A glutamate on one of the target's helices sits at the centre of this binding site, an acidic side chain among small, nonpolar and hydroxyl-bearing neighbours. The target is a DNA-binding helix-turn-helix protein from Megasphaera, possibly a single domain of it, and the binder is an antibody Fv. All structures and outcomes here come from computer prediction, not from experiment.

Target sequence: MPKVNLEFIKKRRKELHITQAEMATALGLSSSSGYNHYENGNRRFTANIMPMMAKILKCSIENLYT

Starting design: VH: QVQLQQPGAELVKPGASVKLSCKASGYTFTDYFMHWVKQRPGRGLEWIGRIAPDDGGAAYNEKFKSKATLQVDKPSSTAYMQLSSLTSEDSAVYYCARTWGRDPTRIDYWGQGTTLTVSS VL: QAVVTQESALTTSPGETVTLTCRSSTGAVTTGSAANWVQEKPDHLFTGLIGGTSNRIPGVPARFSGSLIGDKAALTITGGQTEDEAIYFCALFQVPRWVFGGGTKLTVL

Predicted structure:
Amino acid sequence: MPKVNLEFIKKRRKELHITQAEMATALGLSSSSGYNHYENGNRRFTANIMPMMAKILKCSIENLYT
Amino acid sequence: QVQLQQPGAELVKPGASVKLSCKASGYTFTDYFMHWVKQRPGRGLEWIGRIAPDDGGAAYNEKFKSKATLQVDKPSSTAYMQLSSLTSEDSAVYYCARTWGRDPTRIDYWGQGTTLTVSS
Amino acid sequence: QAVVTQESALTTSPGETVTLTCRSSTGAVTTGSAANWVQEKPDHLFTGLIGGTSNRIPGVPARFSGSLIGDKAALTITGGQTEDEAIYFCALFQVPRWVFGGGTKLTVL
């Protein structure tokens, strides 16, 4: 069963020089700490934001999963 | 009272480099991104890039990656943009502007701009 | 990269309400676009008005409001004044970059 690849997401965000606050803004989240909870595994990414995640991180949706 | 101070004008020769400054005051410098914006007559505004002053992480508009280098000096609360290999296309007014690092949804304060003239 | 489009010019009168719009070539403007509105007055005087779609920057008069209307960002000036004659730029966030529109010249007659 594929799982969200948190290490890839974190690495790719940093490669693109995007801050967590900027990710939160682009995803329409209320705060950067809300994004931090997703990226650190404290909250599961919802399926509805994964297409936008792939667009922001300039990767395929498949890359977001192990 | 937030202020972003920029020199009013710079005159440089083609082929040279210039380092434009933006001295911040009235706030905690490391809490805000510093953005740089280019304005040419009839061409509107172009975002060049931004730098996070806490760790120096910069993001650039692809158009300017080979032209501009963003830096900060934390002790002096000053942001810098170096422009290299200057041509007449680089003659413009350059602004610094800030966004809050924790919620970068508002570009709230702007410098007065530096007019760069690249001329023989 | 998106092209951000604004009306090139609009004319209004003192006391009237005028709405400026800001459109993206890549699709609907959303809250994630964090639309900003910036006023330019003579001698390159830039003043931030609105950010995050609708959040007025402190010190900006209440007659300026920001919103989403349909697929566009909008700046509404309710009861415009002669000093509102200026060029208004919108900026849309396409992480991590900002894309500016071409600006709207507002004339107040």

Binder residues carry the prefix H: for the heavy chain or L: for the light, and are numbered sequentially along each chain; target residues have no prefix. The central glutamate is Glu22, with Ala21, Thr25 and Ala26 on the same helix and His17, Ile18 and Thr19 in the preceding loop. Each round edits the best design so far, called the incumbent, and is judged against it.

## Round 1: H:Arg50

Leucine goes in place of H:Arg50 in CDR-H2. The arginine forms a salt bridge with Glu22 and a hydrogen bond to the backbone of His17.

The result is a large predicted loss, and the starting design remains the incumbent. The variant cannot be placed on the target with confidence. Leucine has neither a charge nor a side-chain hydrogen-bond donor, so it probably leaves both polar partners unsatisfied.

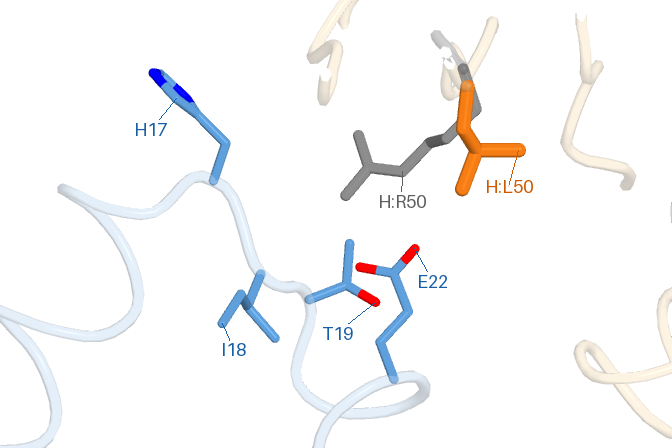
Leucine (orange) in place of H:Arg50 (gray), laid onto the earlier pose beside target residues His17 and Glu22 (blue). Throughout, dashed lines are the polar contacts of just the one model drawn; the discussion ignores those that don't recur across predictions.

## Round 2: H:Phe33 and H:Arg50

Lysine in place of H:Phe33 accompanies leucine in place of H:Arg50, the partner of Glu22 and His17. The phenylalanine, in CDR-H1, rests against Thr19 and Glu22.

Again the predicted loss is large, and no reliable pose emerges. A positive charge at this nearby position does not appear to compensate for the arginine. Since the leucine is so costly alone, the lysine's own effect is unknown.

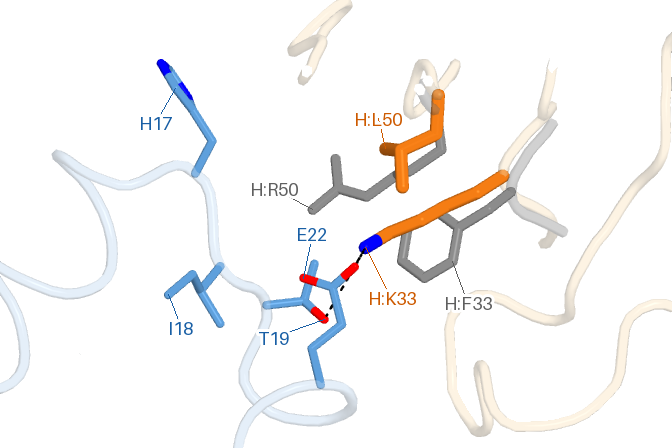
Lysine in place of H:Phe33 and leucine in place of H:Arg50, with His17, Thr19 and Glu22.

## Round 3: H:Phe33 and H:Arg50 again

The same pair, which borders His17, Thr19 and Glu22, now receives isoleucine in place of H:Phe33 and tyrosine in place of H:Arg50.

This too brings a large predicted loss, with the binding arrangement left uncertain. Tyrosine can donate a hydrogen bond but cannot form a salt bridge, and isoleucine lacks a flat ring. Either edit could contribute, although the missing charge is common to every substitution at H:50 so far.

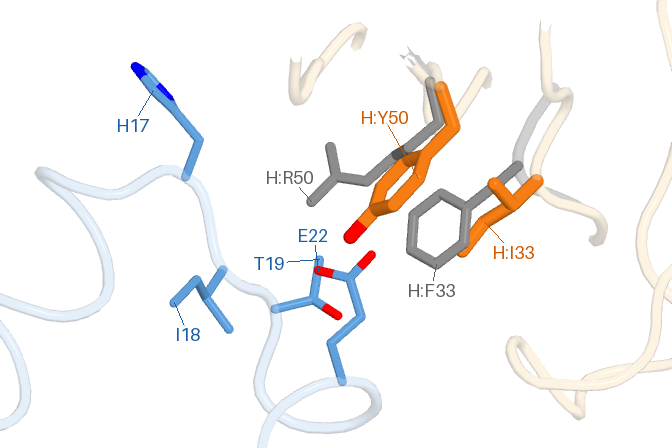
Isoleucine in place of H:Phe33 and tyrosine in place of H:Arg50, laid onto the earlier pose near His17, Thr19 and Glu22.

## Round 4: L:Phe93

The edit is tyrosine in place of L:Phe93, a CDR-L3 residue whose ring lies against Glu22 and Thr25.

A plain predicted loss follows. Tyrosine keeps the same partners, so the contacts do not explain it. The added hydroxyl may be crowded, or may give up water without finding a good hydrogen bond.

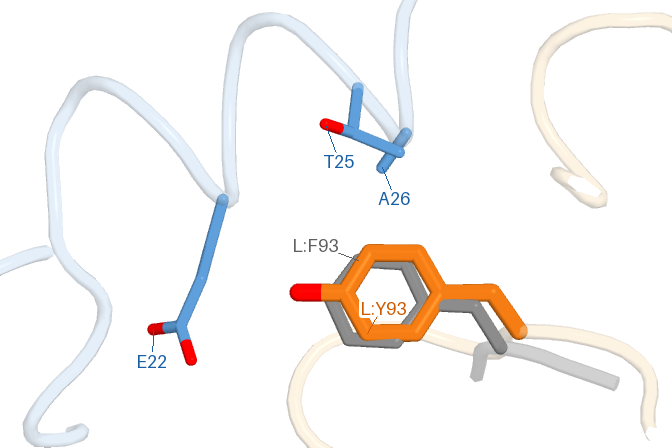
Tyrosine in place of L:Phe93, with Glu22, Thr25 and Ala26.

## Round 5: H:Arg102

Glutamate is put in place of H:Arg102 in CDR-H3. The arginine only grazes Ala21 and Ser32.

The variant suffers a large predicted loss and has no dependable pose. Such light contacts hardly account for this. The arginine may support the shape of the loop, or its positive charge may suit the acidic centre of the site.

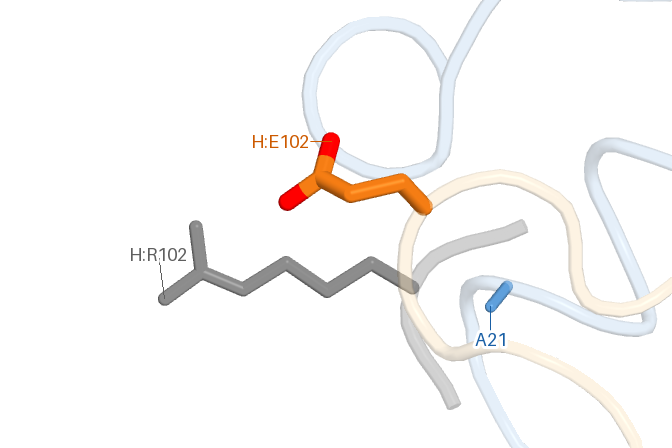
Glutamate in place of H:Arg102, laid onto the earlier pose near Ala21.

## Round 6: H:Arg50

Lysine goes in place of H:Arg50, which links Glu22 and the His17 backbone.

The predicted loss is plain, though smaller than with leucine. Lysine keeps the salt bridge but loses the hydrogen bond to His17. Charge therefore seems to supply part of what this position needs, while arginine's broad guanidinium group can serve both partners at once.

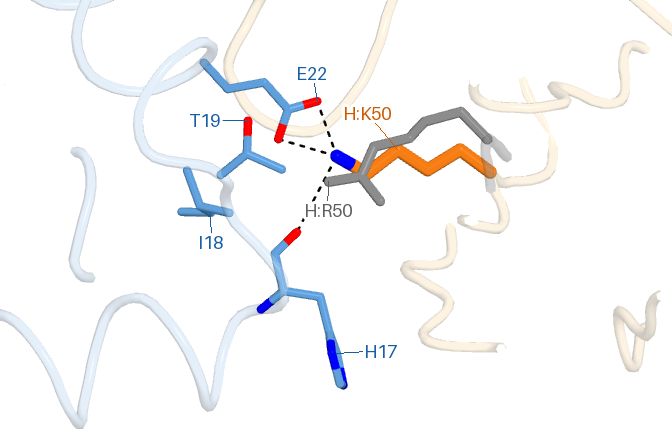
Lysine in place of H:Arg50, with His17, Ile18, Thr19 and Glu22.

## Round 7: H:Gly101 and L:Pro96

Valine in place of H:Gly101 is combined with histidine in place of L:Pro96. The glycine, in CDR-H3, brushes Ala21, and the proline, in CDR-L3, sits against Ile18.

Together they give a plain predicted loss. Each new residue keeps its predecessor's contact, but L:Val95 loses its packing with Glu22 and Ala26, while L:Phe93 picks up Ala26. Removing the rigid proline may let CDR-L3 shift, although the branched valine at H:101 could also be responsible.

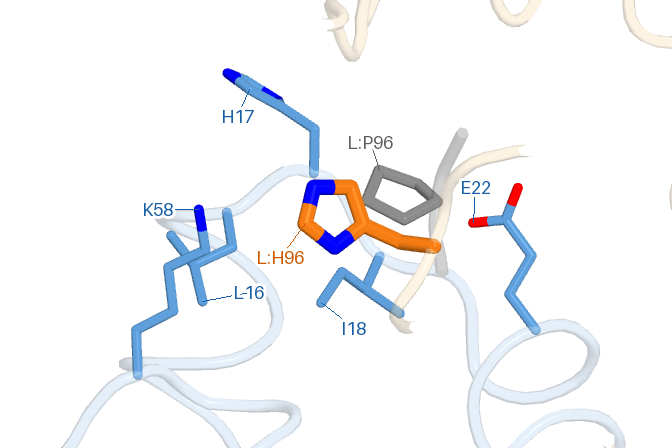
Histidine in place of L:Pro96, with His17, Ile18 and Glu22.

## Round 8: H:Arg102 and H:Pro104

CDR-H3 receives glycine in place of H:Arg102 and alanine in place of H:Pro104. The arginine lightly touches Ala21 and Ser32, and the proline nestles against Ala21 and Glu22.

The pair produces a large predicted loss, with no trustworthy model of the complex. Both edits remove side-chain surface and give the backbone more freedom, which plausibly loosens the loop. Their shares cannot be separated.

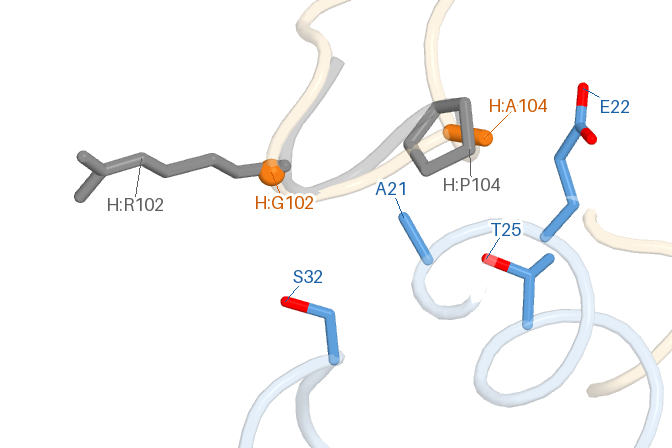
Glycine in place of H:Arg102 and alanine in place of H:Pro104, with Ala21, Glu22 and Ser32.

## Round 9: H:Arg102 and L:Gly32

Here the edits are leucine in place of H:Arg102, beside Ala21 and Ser32, and tryptophan in place of L:Gly32. This CDR-L1 glycine just reaches Thr25 and Ala26.

A large predicted loss results, and the pose is unresolved. There may be no room for an indole ring so close to the helix. However, every variant lacking H:Arg102 has fared similarly, so the tryptophan cannot be singled out.

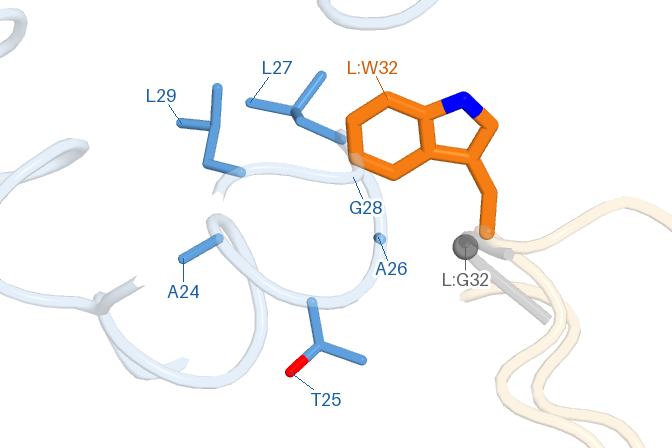
Tryptophan in place of L:Gly32, laid onto the earlier pose near Thr25, Ala26 and Gly28.

## Round 10: H:Thr105 and L:Val95

Asparagine in place of H:Thr105 comes with tryptophan in place of L:Val95. The CDR-H3 threonine leans on Thr25, and the CDR-L3 valine fits among Ile18, Glu22, Ala26 and Ile56.

The outcome is a large predicted loss, without a convincing pose. Tryptophan probably overfills the valine's largely nonpolar niche, and asparagine gives up threonine's methyl group. Neither edit is tested alone.

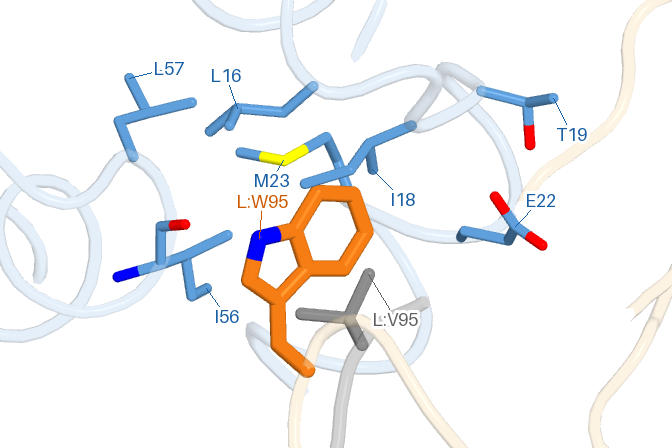
Tryptophan in place of L:Val95, laid onto the earlier pose among Ile18, Glu22, Met23 and Ile56.

## Round 11: H:Ala58

Histidine goes in place of H:Ala58, a CDR-H2 residue in marginal contact with His17.

This is a plain predicted gain, and the variant becomes the incumbent. The histidine's contact with His17 is also marginal, so no new interaction explains the result. It may instead help to settle the loop next to H:Arg50.

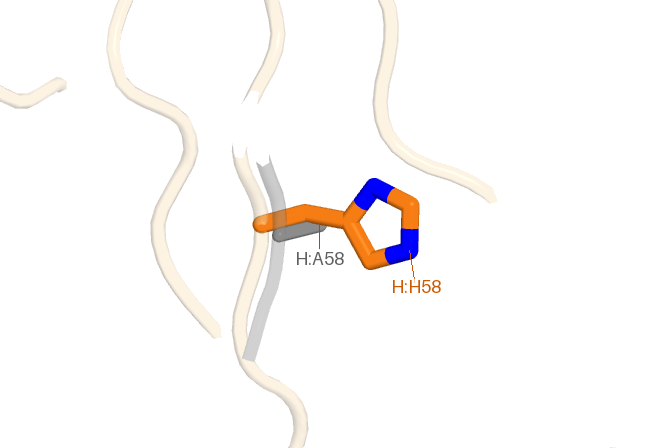
Histidine in place of H:Ala58, with no target residue close enough to be drawn.

## Round 12: H:Asp103 and L:Arg97

Threonine is put in place of both H:Asp103 and L:Arg97. The CDR-H3 aspartate skims Thr25. The CDR-L3 arginine has no steady target contact in the incumbent, though it lies near the like-charged Lys58 in the starting model.

The pair earns a plain predicted gain and is carried forward along with H:His58. H:Thr103 lightly touches Thr25, Ser30 and Ser31, L:Thr97 makes no lasting contact, and L:Pro96 now also packs against His17. A neutral hydroxyl may suit the serine-rich edge, and removing the arginine may ease repulsion, but neither edit can be credited separately.

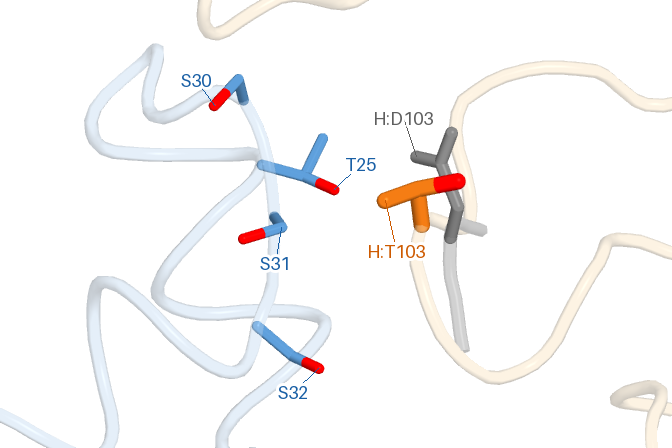
Threonine in place of H:Asp103, with Thr25, Ser30, Ser31 and Ser32.

## Round 13: H:Gly101 and L:Thr31

Alanine in place of H:Gly101 is paired with valine in place of L:Thr31. The glycine brushes Ala21, and the CDR-L1 threonine grazes Thr25 and Gly28.

A plain predicted gain follows, and both edits join the incumbent. The contacts are unchanged and offer no explanation. Alanine might steady CDR-H3 with less bulk than the valine of round 7, or L:Val31 might benefit from having a methyl where the hydroxyl was.

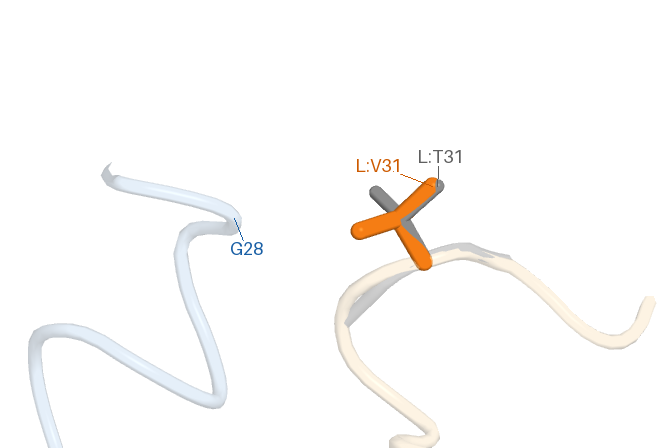
Valine in place of L:Thr31, near Gly28.

## Round 14: H:Gly56 and L:Phe93

The edits are alanine in place of H:Gly56, a CDR-H2 residue with no persistent target contact, and leucine in place of L:Phe93, which covers Glu22 and Thr25.

The incumbent stands, as the variant shows a plain predicted loss. H:Ala56 stays clear of the target, while L:Leu93 keeps Thr25 but loses Glu22. Together with round 4, this suggests that an unsubstituted aromatic ring fits best, though the alanine may share the cost.

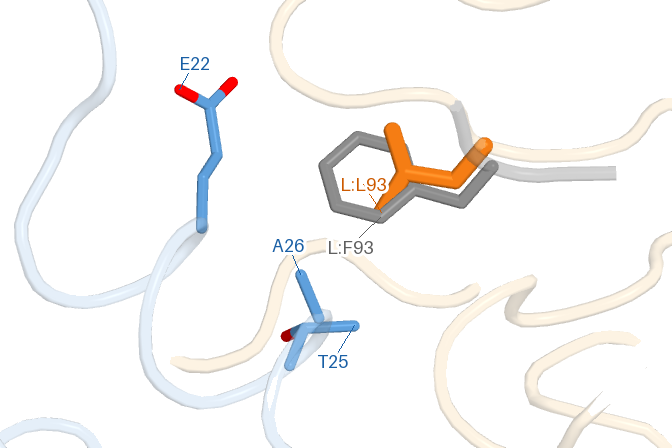
Leucine in place of L:Phe93, with Glu22, Thr25 and Ala26.

## Round 15: H:Ala101 and L:Val95

Glycine returns in place of H:Ala101, next to Ala21, and isoleucine goes in place of L:Val95, among Ile18, Glu22, Ala26 and Ile56.

The combination gives a plain predicted loss. Glycine still brushes Ala21, and isoleucine retains the valine's partners and adds Met23, so broader contact does not guarantee a better design. The niche may be too tight for isoleucine, or the reversion may undo part of the gain from round 13.

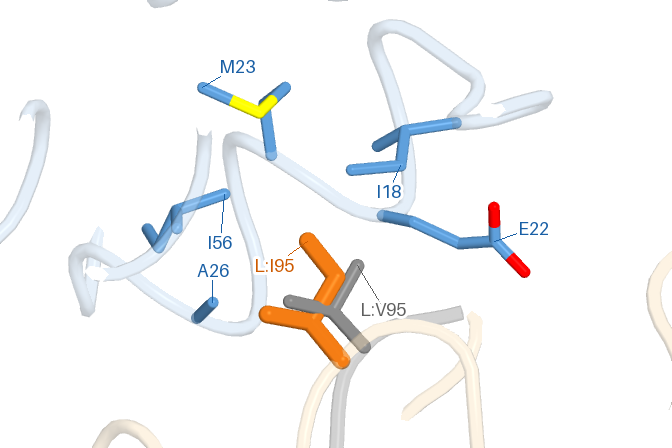
Isoleucine in place of L:Val95, with Ile18, Glu22, Met23, Ala26 and Ile56.

## What the target asks of a binder

The best design is the incumbent from round 13, which carries H:His58, H:Ala101, H:Thr103, L:Val31 and L:Thr97. It shows a large predicted gain over the start, and its interface is modelled with confidence. The original core packing and salt bridge remain, and H:Arg102 now makes a backbone hydrogen bond with Ser32.

Final design: VH: QVQLQQPGAELVKPGASVKLSCKASGYTFTDYFMHWVKQRPGRGLEWIGRIAPDDGGHAYNEKFKSKATLQVDKPSSTAYMQLSSLTSEDSAVYYCARTWARTPTRIDYWGQGTTLTVSS VL: QAVVTQESALTTSPGETVTLTCRSSTGAVTVGSAANWVQEKPDHLFTGLIGGTSNRIPGVPARFSGSLIGDKAALTITGGQTEDEAIYFCALFQVPTWVFGGGTKLTVL

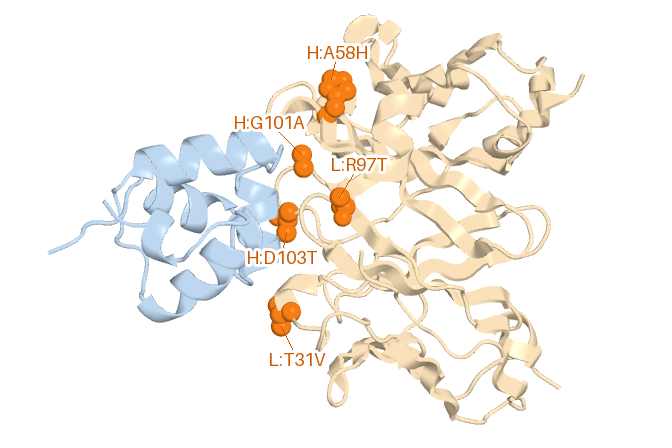
The final complex, with the target in pale blue, the binder in pale orange and the side chains that differ from the start as orange spheres.

The predictions favor arginine at H:50, pairing with Glu22 while reaching the His17 backbone. They also favor keeping H:Arg102, despite its modest contacts, and phenylalanine at L:93 against Glu22 and Thr25.

The rest of the modelled core is close packing: the H:Phe33 ring on Thr19 and Glu22, rigid H:Pro104 on Ala21 and Glu22, small H:Thr105 on Thr25, L:Pro96 on Ile18, and compact L:Val95 among Ile18, Ala26 and Ile56. These positions are changed only in combination, so the case for each is less certain.

The predicted gains all come from the rim, mostly through small, uncharged side chains. The predictions argue against removing the arginine at H:50 or H:102, altering the ring at L:93 and, more tentatively, replacing the interface prolines or adding bulk at L:32 or L:95.